The target is an ArsR family transcriptional regulator from Actinomycetes.

Target sequence: MPDVDVFTALANPTRREVLRLLREDGPHPVNRLAGRFDMRRPSFSEHLRLLKDAGLVTERRDGRERVYSLRAEPLHELAGWLAPYESFWSARLGDLAALLEAEDD

Starting antibody Fv, numbered sequentially along each chain: VH: QVQLVQSGAEVKKPGSSVKVSCKASGGTFTSSSLNWVRQAPGQGLEWMGGIYSDEGYANYAQKFQGRVTITADKSTSTAYMELSSLRSEDTAVYYCARPLRERITRTRGLDVWGQGTTVTVSS VL: QSVLTQPPSASGTPGQRVTISCSGSSSNIGTPIVNWYQQLPGTAPKLLIYDDKKRPSGVPDRFSGSKSGTSASLAISGLQSEDEADYYCAAFDNSLDGWVFGGGIKLTVL

Predicted structure:
């Protein structure tokens, strides 16, 4: 079992924002990534550790710098967890579409 | 709306100390750093230090280490900057400033500034 | 050693584009985030650009930031008389665990 599950790792908005930055802007040296968040470095490092333990980021050494990259594969677990619920909102989207087509208001 | 309101102007003698207050309203006081930046007449901005009040952790620019103390009182949403052993070159406007953006993601830009507190050091 | 260097002054005419520069090192501009502040006489500084190039709400899009290597730039297009102010670059320096400001540049609108 992974040390930190994907749901736990994603529960915190800071960790979700880290993943967004890595997705949109690509790999970051740790100092640039930390510089985007107004928090003490040990607090930020704990977020990176939790993401790494969940397999959502990877770290590689590039000279003296540590570079973090997104690893999105564990997010398949989240998609799998959501899949059984799709029928609930697919039916509701159909109901909404029918309502919008039937009404002028 | 987040606002920072600072204490009034001070006139001090060399060798004394000054303590400037910065009261926050309209937002969560402890969710981001609170920073002190000064500006001597006709000169640029100079960061003095900052505090993360939820941890009580303060950090100071090397130039002011040993002379500056930054504290916070969470119950009153007020930060303080105390500068000791005042000299004439400490005459400046002292600002408090903090980020505003998403408190949870807390980007580092200093969005909110106090009105400034003029401290004059003369004999 | 975090020194951010700006020229002391710049000038332009209304309607033109002016670029204001800021030079530093790998520890302050090259890797960390760069911000820009505008300061009108007698007022507190105002955040103009954060996160290298993002504008806070209420800042016109004629202000833009960029960064390349150890240099950062603030461009002002469609220059207006009210843009006459002091402009400061700033970076959070990870080796100092603190903010570093440039010396400021006085922009004059002729």
């Amino acid at each position: 079992m992974p040390d930190v599950d994907v749901f736990t790792a994603l529960a915190n908005p800071t960790r979700r924002e880290v993943l967004r930055l890595l997705r949109e802007d690509g790999p970051h040296p740790v100092n640039r990534l930390a510089g985007r968040f107004d928090m003490r470095r040990p607090s930020f490092s704990e977020h990176l550790r939790l993401l790494k333990d969940a397999g959502l980021v990877t770290e590689r050494r590039d000279g003296r710098e540590r570079v973090y990259s997104l690893r999105a594969e564990p997010l398949h677990e989240l998609a799998g967890w959501l899949a059984p619920y799709e029928s609930f909102w697919s039916a509701r989207l159909g109901d909404l579409a029918a309502l919008l087509e039937a009404e002028d208001d | 709306q987040v606002q920072l309101v600072q204490s009034g102007a001070e006139v001090k003698k060399p060798g004394s100390s000054v303590k400037v207050s910065c009261k926050a309203s309209g937002g969560t006081f402890t969710s981001s750093s609170l920073n002190w930046v000064r500006q001597a007449p006709g000169q640029g901005l100079e960061w003095m230090g900052g505090i993360y009040s939820d941890e009580g952790y303060a950090n100071y620019a090397q130039k002011f280490q040993g002379r500056v103390t930054i504290t916070a009182d969470k119950s009153t949403s007020t930060a303080y900057m105390e500068l000791s052993s005042l000299r004439s070159e400490d005459t400046a406007v002292y600002y408090c400033a903090r980020p505003l953006r998403e408190r949870i993601t807390r980007t580092r830009g200093l969005d909110v500034w106090g009105q400034g507190t003029t401290v004059t050091v003369s004999s | 050693q975090s020194v951010l260097t700006q020229p002391p002054s710049a000038s332009g005419t209304p309607g033109q584009r002016v670029t204001i520069s800021c030079s530093g090192s790998s520890s302050n501009i090259g890797t960390p985030i760069v911000n820009w502040y505008q300061q009108l006489p007698g007022t507190a500084p105002k955040l103009l650009i954060y996160d290298d190039k993002k504008r806070p709400s209420g800042v016109p899009d004629r202000f833009s930031g960029s960064k390349s290597g150890t240099s950062a730039s603030l461009a002002i297009s469609g220059l207006q008389s009210e843009d006459e102010a002091d402009y400061y670059c700033a970076a959070f320096d990870n080796s100092l665990d603190g903010w570093v400001f440039g010396g400021g540049i006085k922009l004059t609108v002729l």

All structures and outcomes here come from computational prediction, not measurement.

## Round 1

Heavy-chain Ile104Gly/Gly109Ala alters CDR-H3, where Ile104 rests against target Pro13 and Gly109 has no stable contact. The variant greatly outperforms the start in silico and becomes the running best. Gly104 only grazes Pro13, but heavy-chain Arg103 gains a salt bridge to target Glu17, despite nearing target Arg20. Moving the flexible glycine may let the loop settle differently, though neither mutation is tested alone.

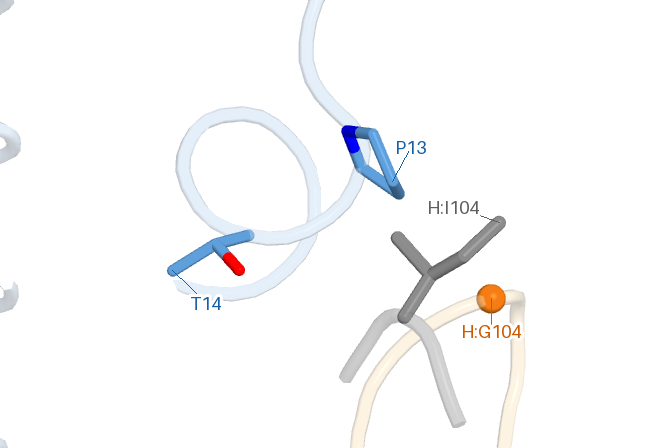
Heavy-chain Ile104Gly near target Pro13 and Thr14, with the old side chain gray, the new residue orange and the target blue. Each close-up shows one of several predicted models, with close polar atoms joined by dashes; only those that persist from model to model count as bonds in the text.

## Round 2

Heavy-chain Arg103Gly/Arg108Ala comes with light-chain Ile33Val. Arg103 pairs with target Glu17, Arg108 hydrogen-bonds to the backbone of target Phe37 and Met39, and Ile33 lies against target Gly35 and Arg36. In silico, the combination underperforms the running best by a wide margin. Gly103 loses contact, Ala108 keeps only a backbone bond to Arg36, and Val33 no longer reaches Gly35. Losing two long polar side chains is the likely cost.

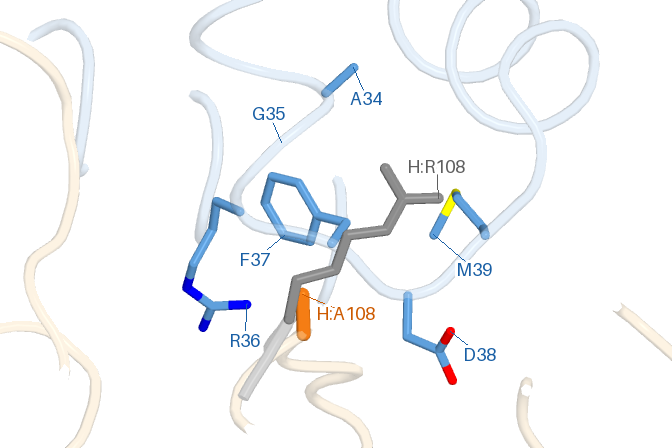
Heavy-chain Arg108Ala beside target Ala34 through Met39.

## Round 3

Heavy-chain Tyr52Arg/Arg103Tyr/Arg108Lys replaces the same two arginines and a CDR-H2 tyrosine that hydrogen-bonds to target Asp38. This design underperforms severely in silico. Its placement on the target is too uncertain for contacts to explain why, although retaining a positive charge at position 108 does not rescue the combination.

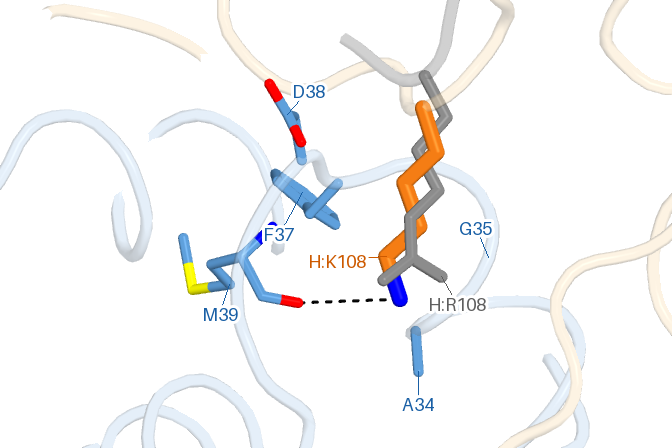
Heavy-chain Arg108Lys with target Gly35, Phe37, Asp38 and Met39.

## Round 4

The mutations are heavy-chain Ser32Gly/Glu55Gln/Thr107Leu. Ser32 has no regular partner, Glu55 hydrogen-bonds to target Ser43 and the Arg40 backbone, and Thr107 brushes target Arg36 and Asp38. The set outperforms the running best in silico and is carried forward. Leu107 packs against target Phe37, Gln55 hydrogen-bonds to Arg40, and heavy-chain Ser33, beside the new glycine, regains a backbone bond to Asp38. The added hydrophobic contact plausibly helps, but the three mutations share the credit.

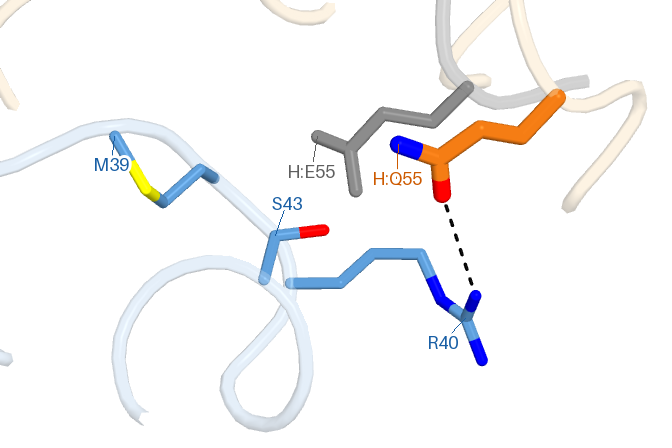
Heavy-chain Glu55Gln near target Met39, Arg40 and Ser43.

## Round 5

Heavy-chain Gly32Gln/Arg108Ala replaces a glycine that skims target Asp38 and the arginine lying along target Arg36 through Met39. The pair heavily underperforms in silico. Ala108 still touches Arg36 and Phe37 but cannot bond to the Phe37 and Met39 backbone. Gln32 finds no partner, and heavy-chain Ser33 loses its backbone bond to Asp38. The missing guanidinium group is the likelier cause, though Gln32 may contribute.

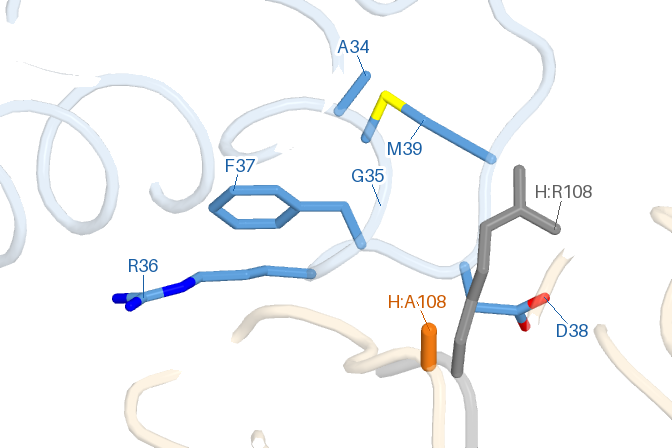
Heavy-chain Arg108Ala along target Ala34 through Met39.

## Round 6

Heavy-chain Tyr57Gln/Arg103Met joins light-chain Asp51Glu. On the target, Tyr57 leans on Arg40, Arg103 pairs with Glu17, and Asp51 pairs with Arg36. The result is a large underperformance in silico. Gln57 still meets Arg40, while Met103 merely brushes target Pro13. Glu51 bridges target Arg20 and Arg36 but approaches Glu17. That acid thus loses a positive partner and gains a negative neighbor, probably an unfavorable exchange.

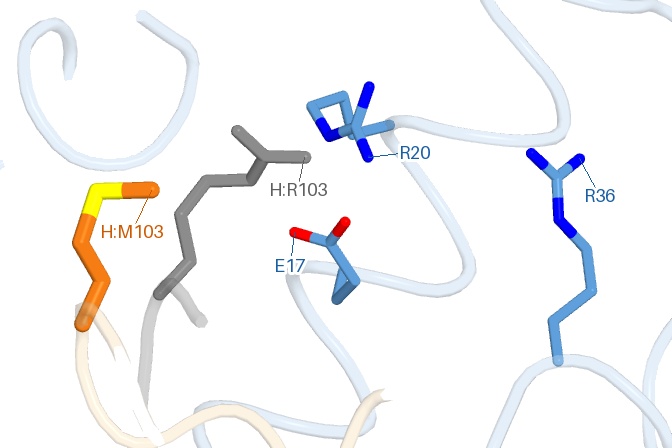
Heavy-chain Arg103Met with target Glu17, Arg20 and Arg36.

## Round 7

Heavy-chain Tyr52Arg/Pro99Arg/Leu107Phe changes two residues that touch target Asp38, plus the leucine against target Phe37. In silico the variant falls far below the running best. No reliable complex is predicted, so the cause is unresolved. Two extra arginines might crowd Asp38 or repel nearby target Arg40.

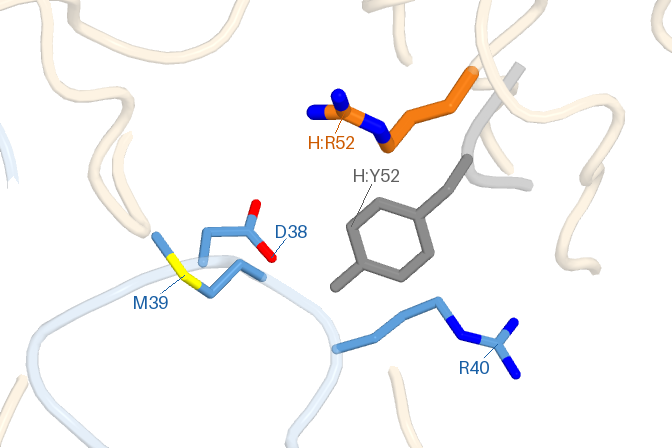
Heavy-chain Tyr52Arg beside target Asp38, Met39 and Arg40.

## Round 8

This round tests heavy-chain Ser33Arg/Thr105Ser/Arg106Ser. Ser33 and the Arg106 backbone hydrogen-bond to target Asp38, while Thr105 sits against target Pro13, Thr14 and Phe37. The design underperforms in silico. The backbone bonds survive and Ser106 adds a bond to Thr14, but the Ser33 side-chain bond and Thr105 packing disappear. Heavy-chain Arg103 also loses its salt bridge to target Glu17, and together these losses seem to outweigh the gains.

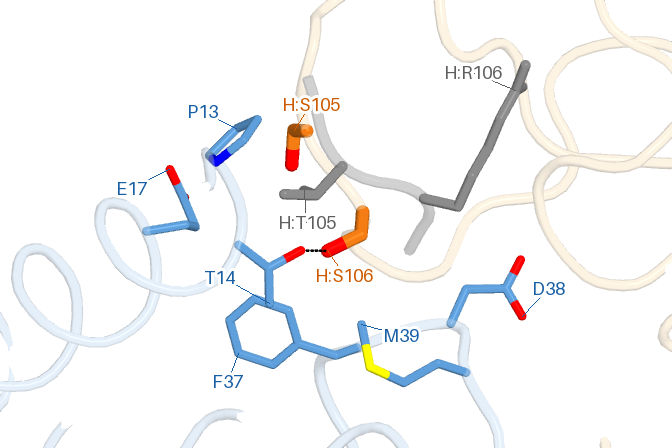
Heavy-chain Thr105Ser/Arg106Ser near target Pro13, Thr14, Glu17 and Asp38.

## Round 9

Heavy-chain Arg103Asp/Arg108Ala reverses the charge facing target Glu17 and trims the side chain bonded to target Phe37 and Met39. It underperforms sharply in silico. Asp103 barely reaches target Pro13, and Ala108 keeps some packing and its backbone bond to target Arg36. The loss of polar side-chain contacts at both positions probably explains the drop.

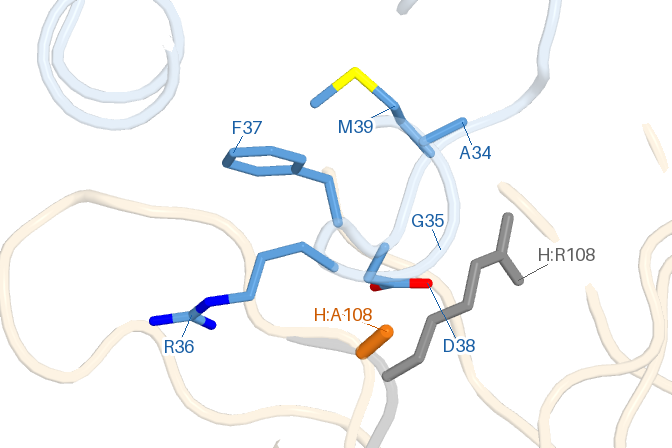
Heavy-chain Arg108Ala facing target Ala34 through Met39.

## Round 10

Heavy-chain Thr105Tyr/Arg106His accompanies light-chain Thr31Ala. On the target, Thr105 contacts Pro13, Thr14 and Phe37, Arg106 shares a backbone bond with Asp38, and Thr31 touches Asn31. The variant roughly matches the running best in silico and is not adopted. Tyr105 keeps Pro13 and Phe37 and hydrogen-bonds to target Glu17, His106 preserves the backbone bond, and Ala31 makes only faint contact. These positions may be tolerant, or gains and losses may cancel.

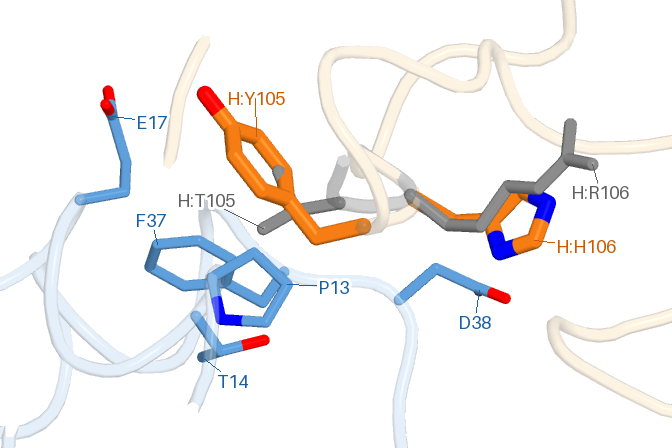
Heavy-chain Thr105Tyr/Arg106His with target Pro13, Glu17, Phe37 and Asp38.

## Round 11

Heavy-chain Leu34Ile/Thr105Ile/Leu107Thr alters noncontacting Leu34 and two residues that meet target Phe37. In silico, it underperforms the running best. Ile105 extends its packing to target Glu17, but Thr107 leaves Phe37, and heavy-chain Tyr52 and Gln55 lose hydrogen bonds to target Asp38 and Arg40. As in round 4, leucine appears to suit the aromatic ring better than small, polar threonine.

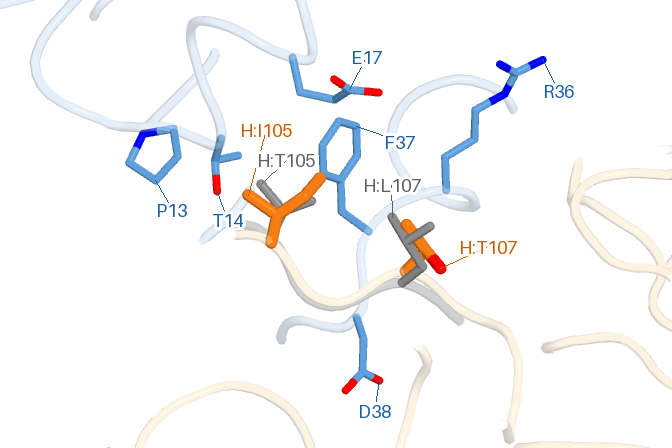
Heavy-chain Thr105Ile/Leu107Thr near target Pro13, Glu17, Arg36 and Phe37.

## Round 12

Heavy-chain Ser53Thr/Gln55Glu is combined with light-chain Ile33Met. Ser53 has no lasting contact, Gln55 hydrogen-bonds to target Arg40, and Ile33 rests on target Arg36. The variant outperforms in silico, making it the running best. The restored Glu55 forms a salt bridge with Arg40, Met33 stays on Arg36, and Thr53 has no partner. Charge pairing may drive the gain, although it is not isolated and heavy-chain Tyr52 loses a bond to target Asp38.

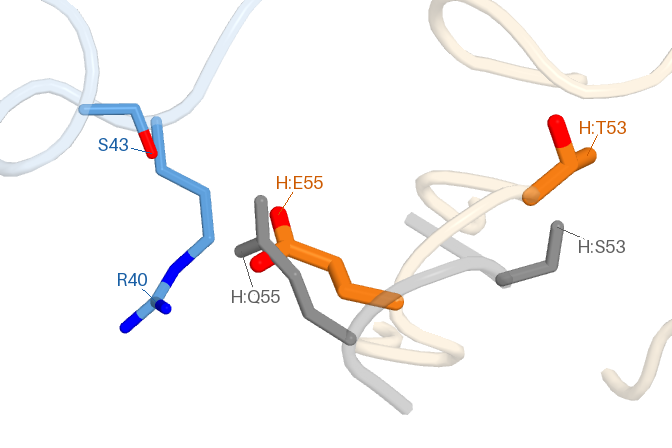
Heavy-chain Ser53Thr/Gln55Glu with target Arg40 and Ser43.

## Round 13

Heavy-chain Pro99Val/Arg103Tyr/Arg106Lys changes two contacts of target Asp38 and the arginine paired with target Glu17. A large underperformance follows in silico. Val99 and Lys106 preserve the Asp38 contacts, whereas Tyr103 only grazes target Pro13, which points to the lost salt bridge as the likely cause.

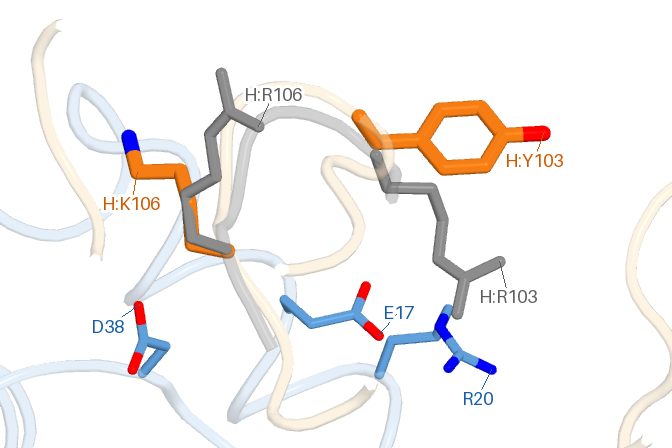
Heavy-chain Arg103Tyr/Arg106Lys near target Glu17, Arg20 and Asp38.

## Round 14

Heavy-chain Arg103Asp is paired with light-chain Asp97Glu. Arg103 contacts target Glu17 and Arg20, while Asp97 has no steady partner. The pair strongly underperforms in silico. Asp103 loses both contacts, and heavy-chain Thr105 stops packing against target Thr14 and Phe37. Because Glu97 is a conservative change that still makes no contact, this is the clearest suggestion that Arg103 matters.

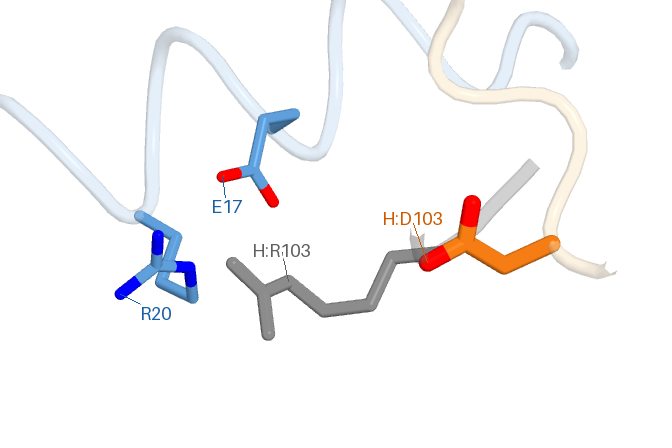
Heavy-chain Arg103Asp with target Glu17 and Arg20.

## Round 15

Heavy-chain Arg103Tyr/Gly104Pro replaces the partner of target Glu17 and the glycine skimming target Pro13. In silico, this underperforms by a wide margin. Pro104 packs against Pro13, but Tyr103 holds no stable contact. The added packing apparently cannot replace the salt bridge, and proline may also restrict the loop.

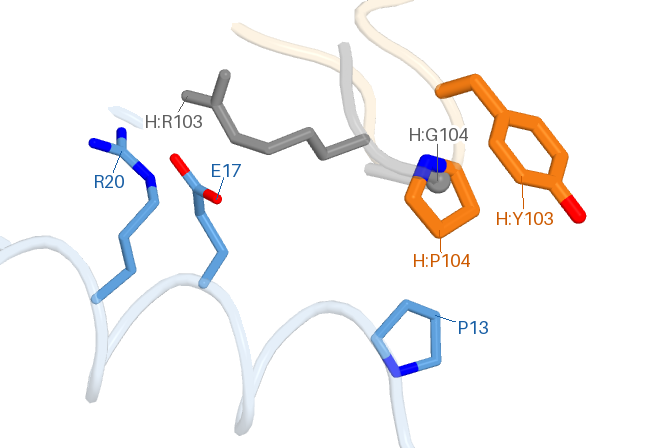
Heavy-chain Arg103Tyr/Gly104Pro beside target Pro13, Glu17 and Arg20.

## Round 16

Heavy-chain Arg103Asp and light-chain Met33Val change residues that contact target Glu17 and Arg36, respectively. The design underperforms the running best in silico. Val33 retains Arg36, while Asp103 again forfeits the salt bridge, the probable cause. The contacts do not explain why the drop is smaller than in round 14.

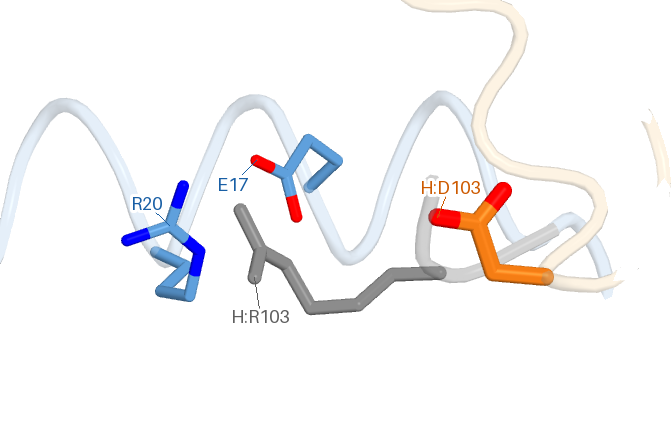
Heavy-chain Arg103Asp near target Glu17 and Arg20.

## Round 17

Heavy-chain Arg108Asp comes with light-chain Asp51Gln. Arg108 bonds to the target backbone and forms a salt bridge with target Asp38, while Asp51 pairs with target Arg36. The variant underperforms drastically in silico and has no dependable binding geometry. Removing two charge pairs and placing an acid near Asp38 could account for this, but there are no contacts to confirm it.

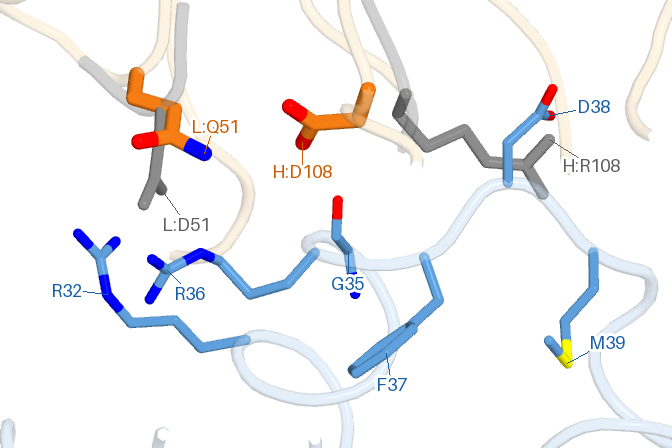
Heavy-chain Arg108Asp and light-chain Asp51Gln with target Arg32 and Gly35 through Met39.

## What the predictions favor

The best design is the round 12 variant, which far outperforms the start in silico. It carries heavy-chain Ser32Gly/Ser53Thr/Ile104Gly/Thr107Leu/Gly109Ala and light-chain Ile33Met, and its interface is predicted with confidence.

Its sequence: VH: QVQLVQSGAEVKKPGSSVKVSCKASGGTFTSGSLNWVRQAPGQGLEWMGGIYTDEGYANYAQKFQGRVTITADKSTSTAYMELSSLRSEDTAVYYCARPLRERGTRLRALDVWGQGTTVTVSS VL: QSVLTQPPSASGTPGQRVTISCSGSSSNIGTPMVNWYQQLPGTAPKLLIYDDKKRPSGVPDRFSGSKSGTSASLAISGLQSEDEADYYCAAFDNSLDGWVFGGGIKLTVL

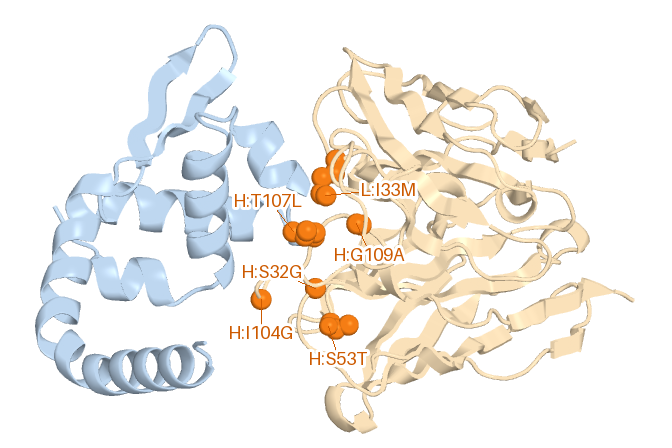
The whole complex, with the target pale blue, the binder pale orange and side chains that differ from the start as orange spheres.

The predictions favor two heavy-chain arginines. Arg103 pairs with Glu17 on a target helix, and Arg108 engages Asp38 and the surrounding backbone of a target loop. Every variant replacing either underperforms, although each carries other mutations too.

Around target Asp38, the favored heavy-chain residues are a small hydrogen-bond donor at 33, tyrosine at 52 and compact proline at 99. Target Phe37 appears to suit a hydrophobic leucine at heavy-chain 107, with a residue at 105 large enough to reach target Pro13 as well. Glycine at 104 and alanine at 109 are favored as a pair. Position 106 bonds through its backbone and may accept other side chains.

The target's arginines are best met by an acid and a packing partner: heavy-chain Glu55 and Tyr57 for Arg40, and light-chain Asp51 and Met33 for Arg36. The predictions argue against neutral or acidic replacements at heavy-chain 103 and 108, and against adding arginines around Asp38 at heavy-chain 33, 52 or 99.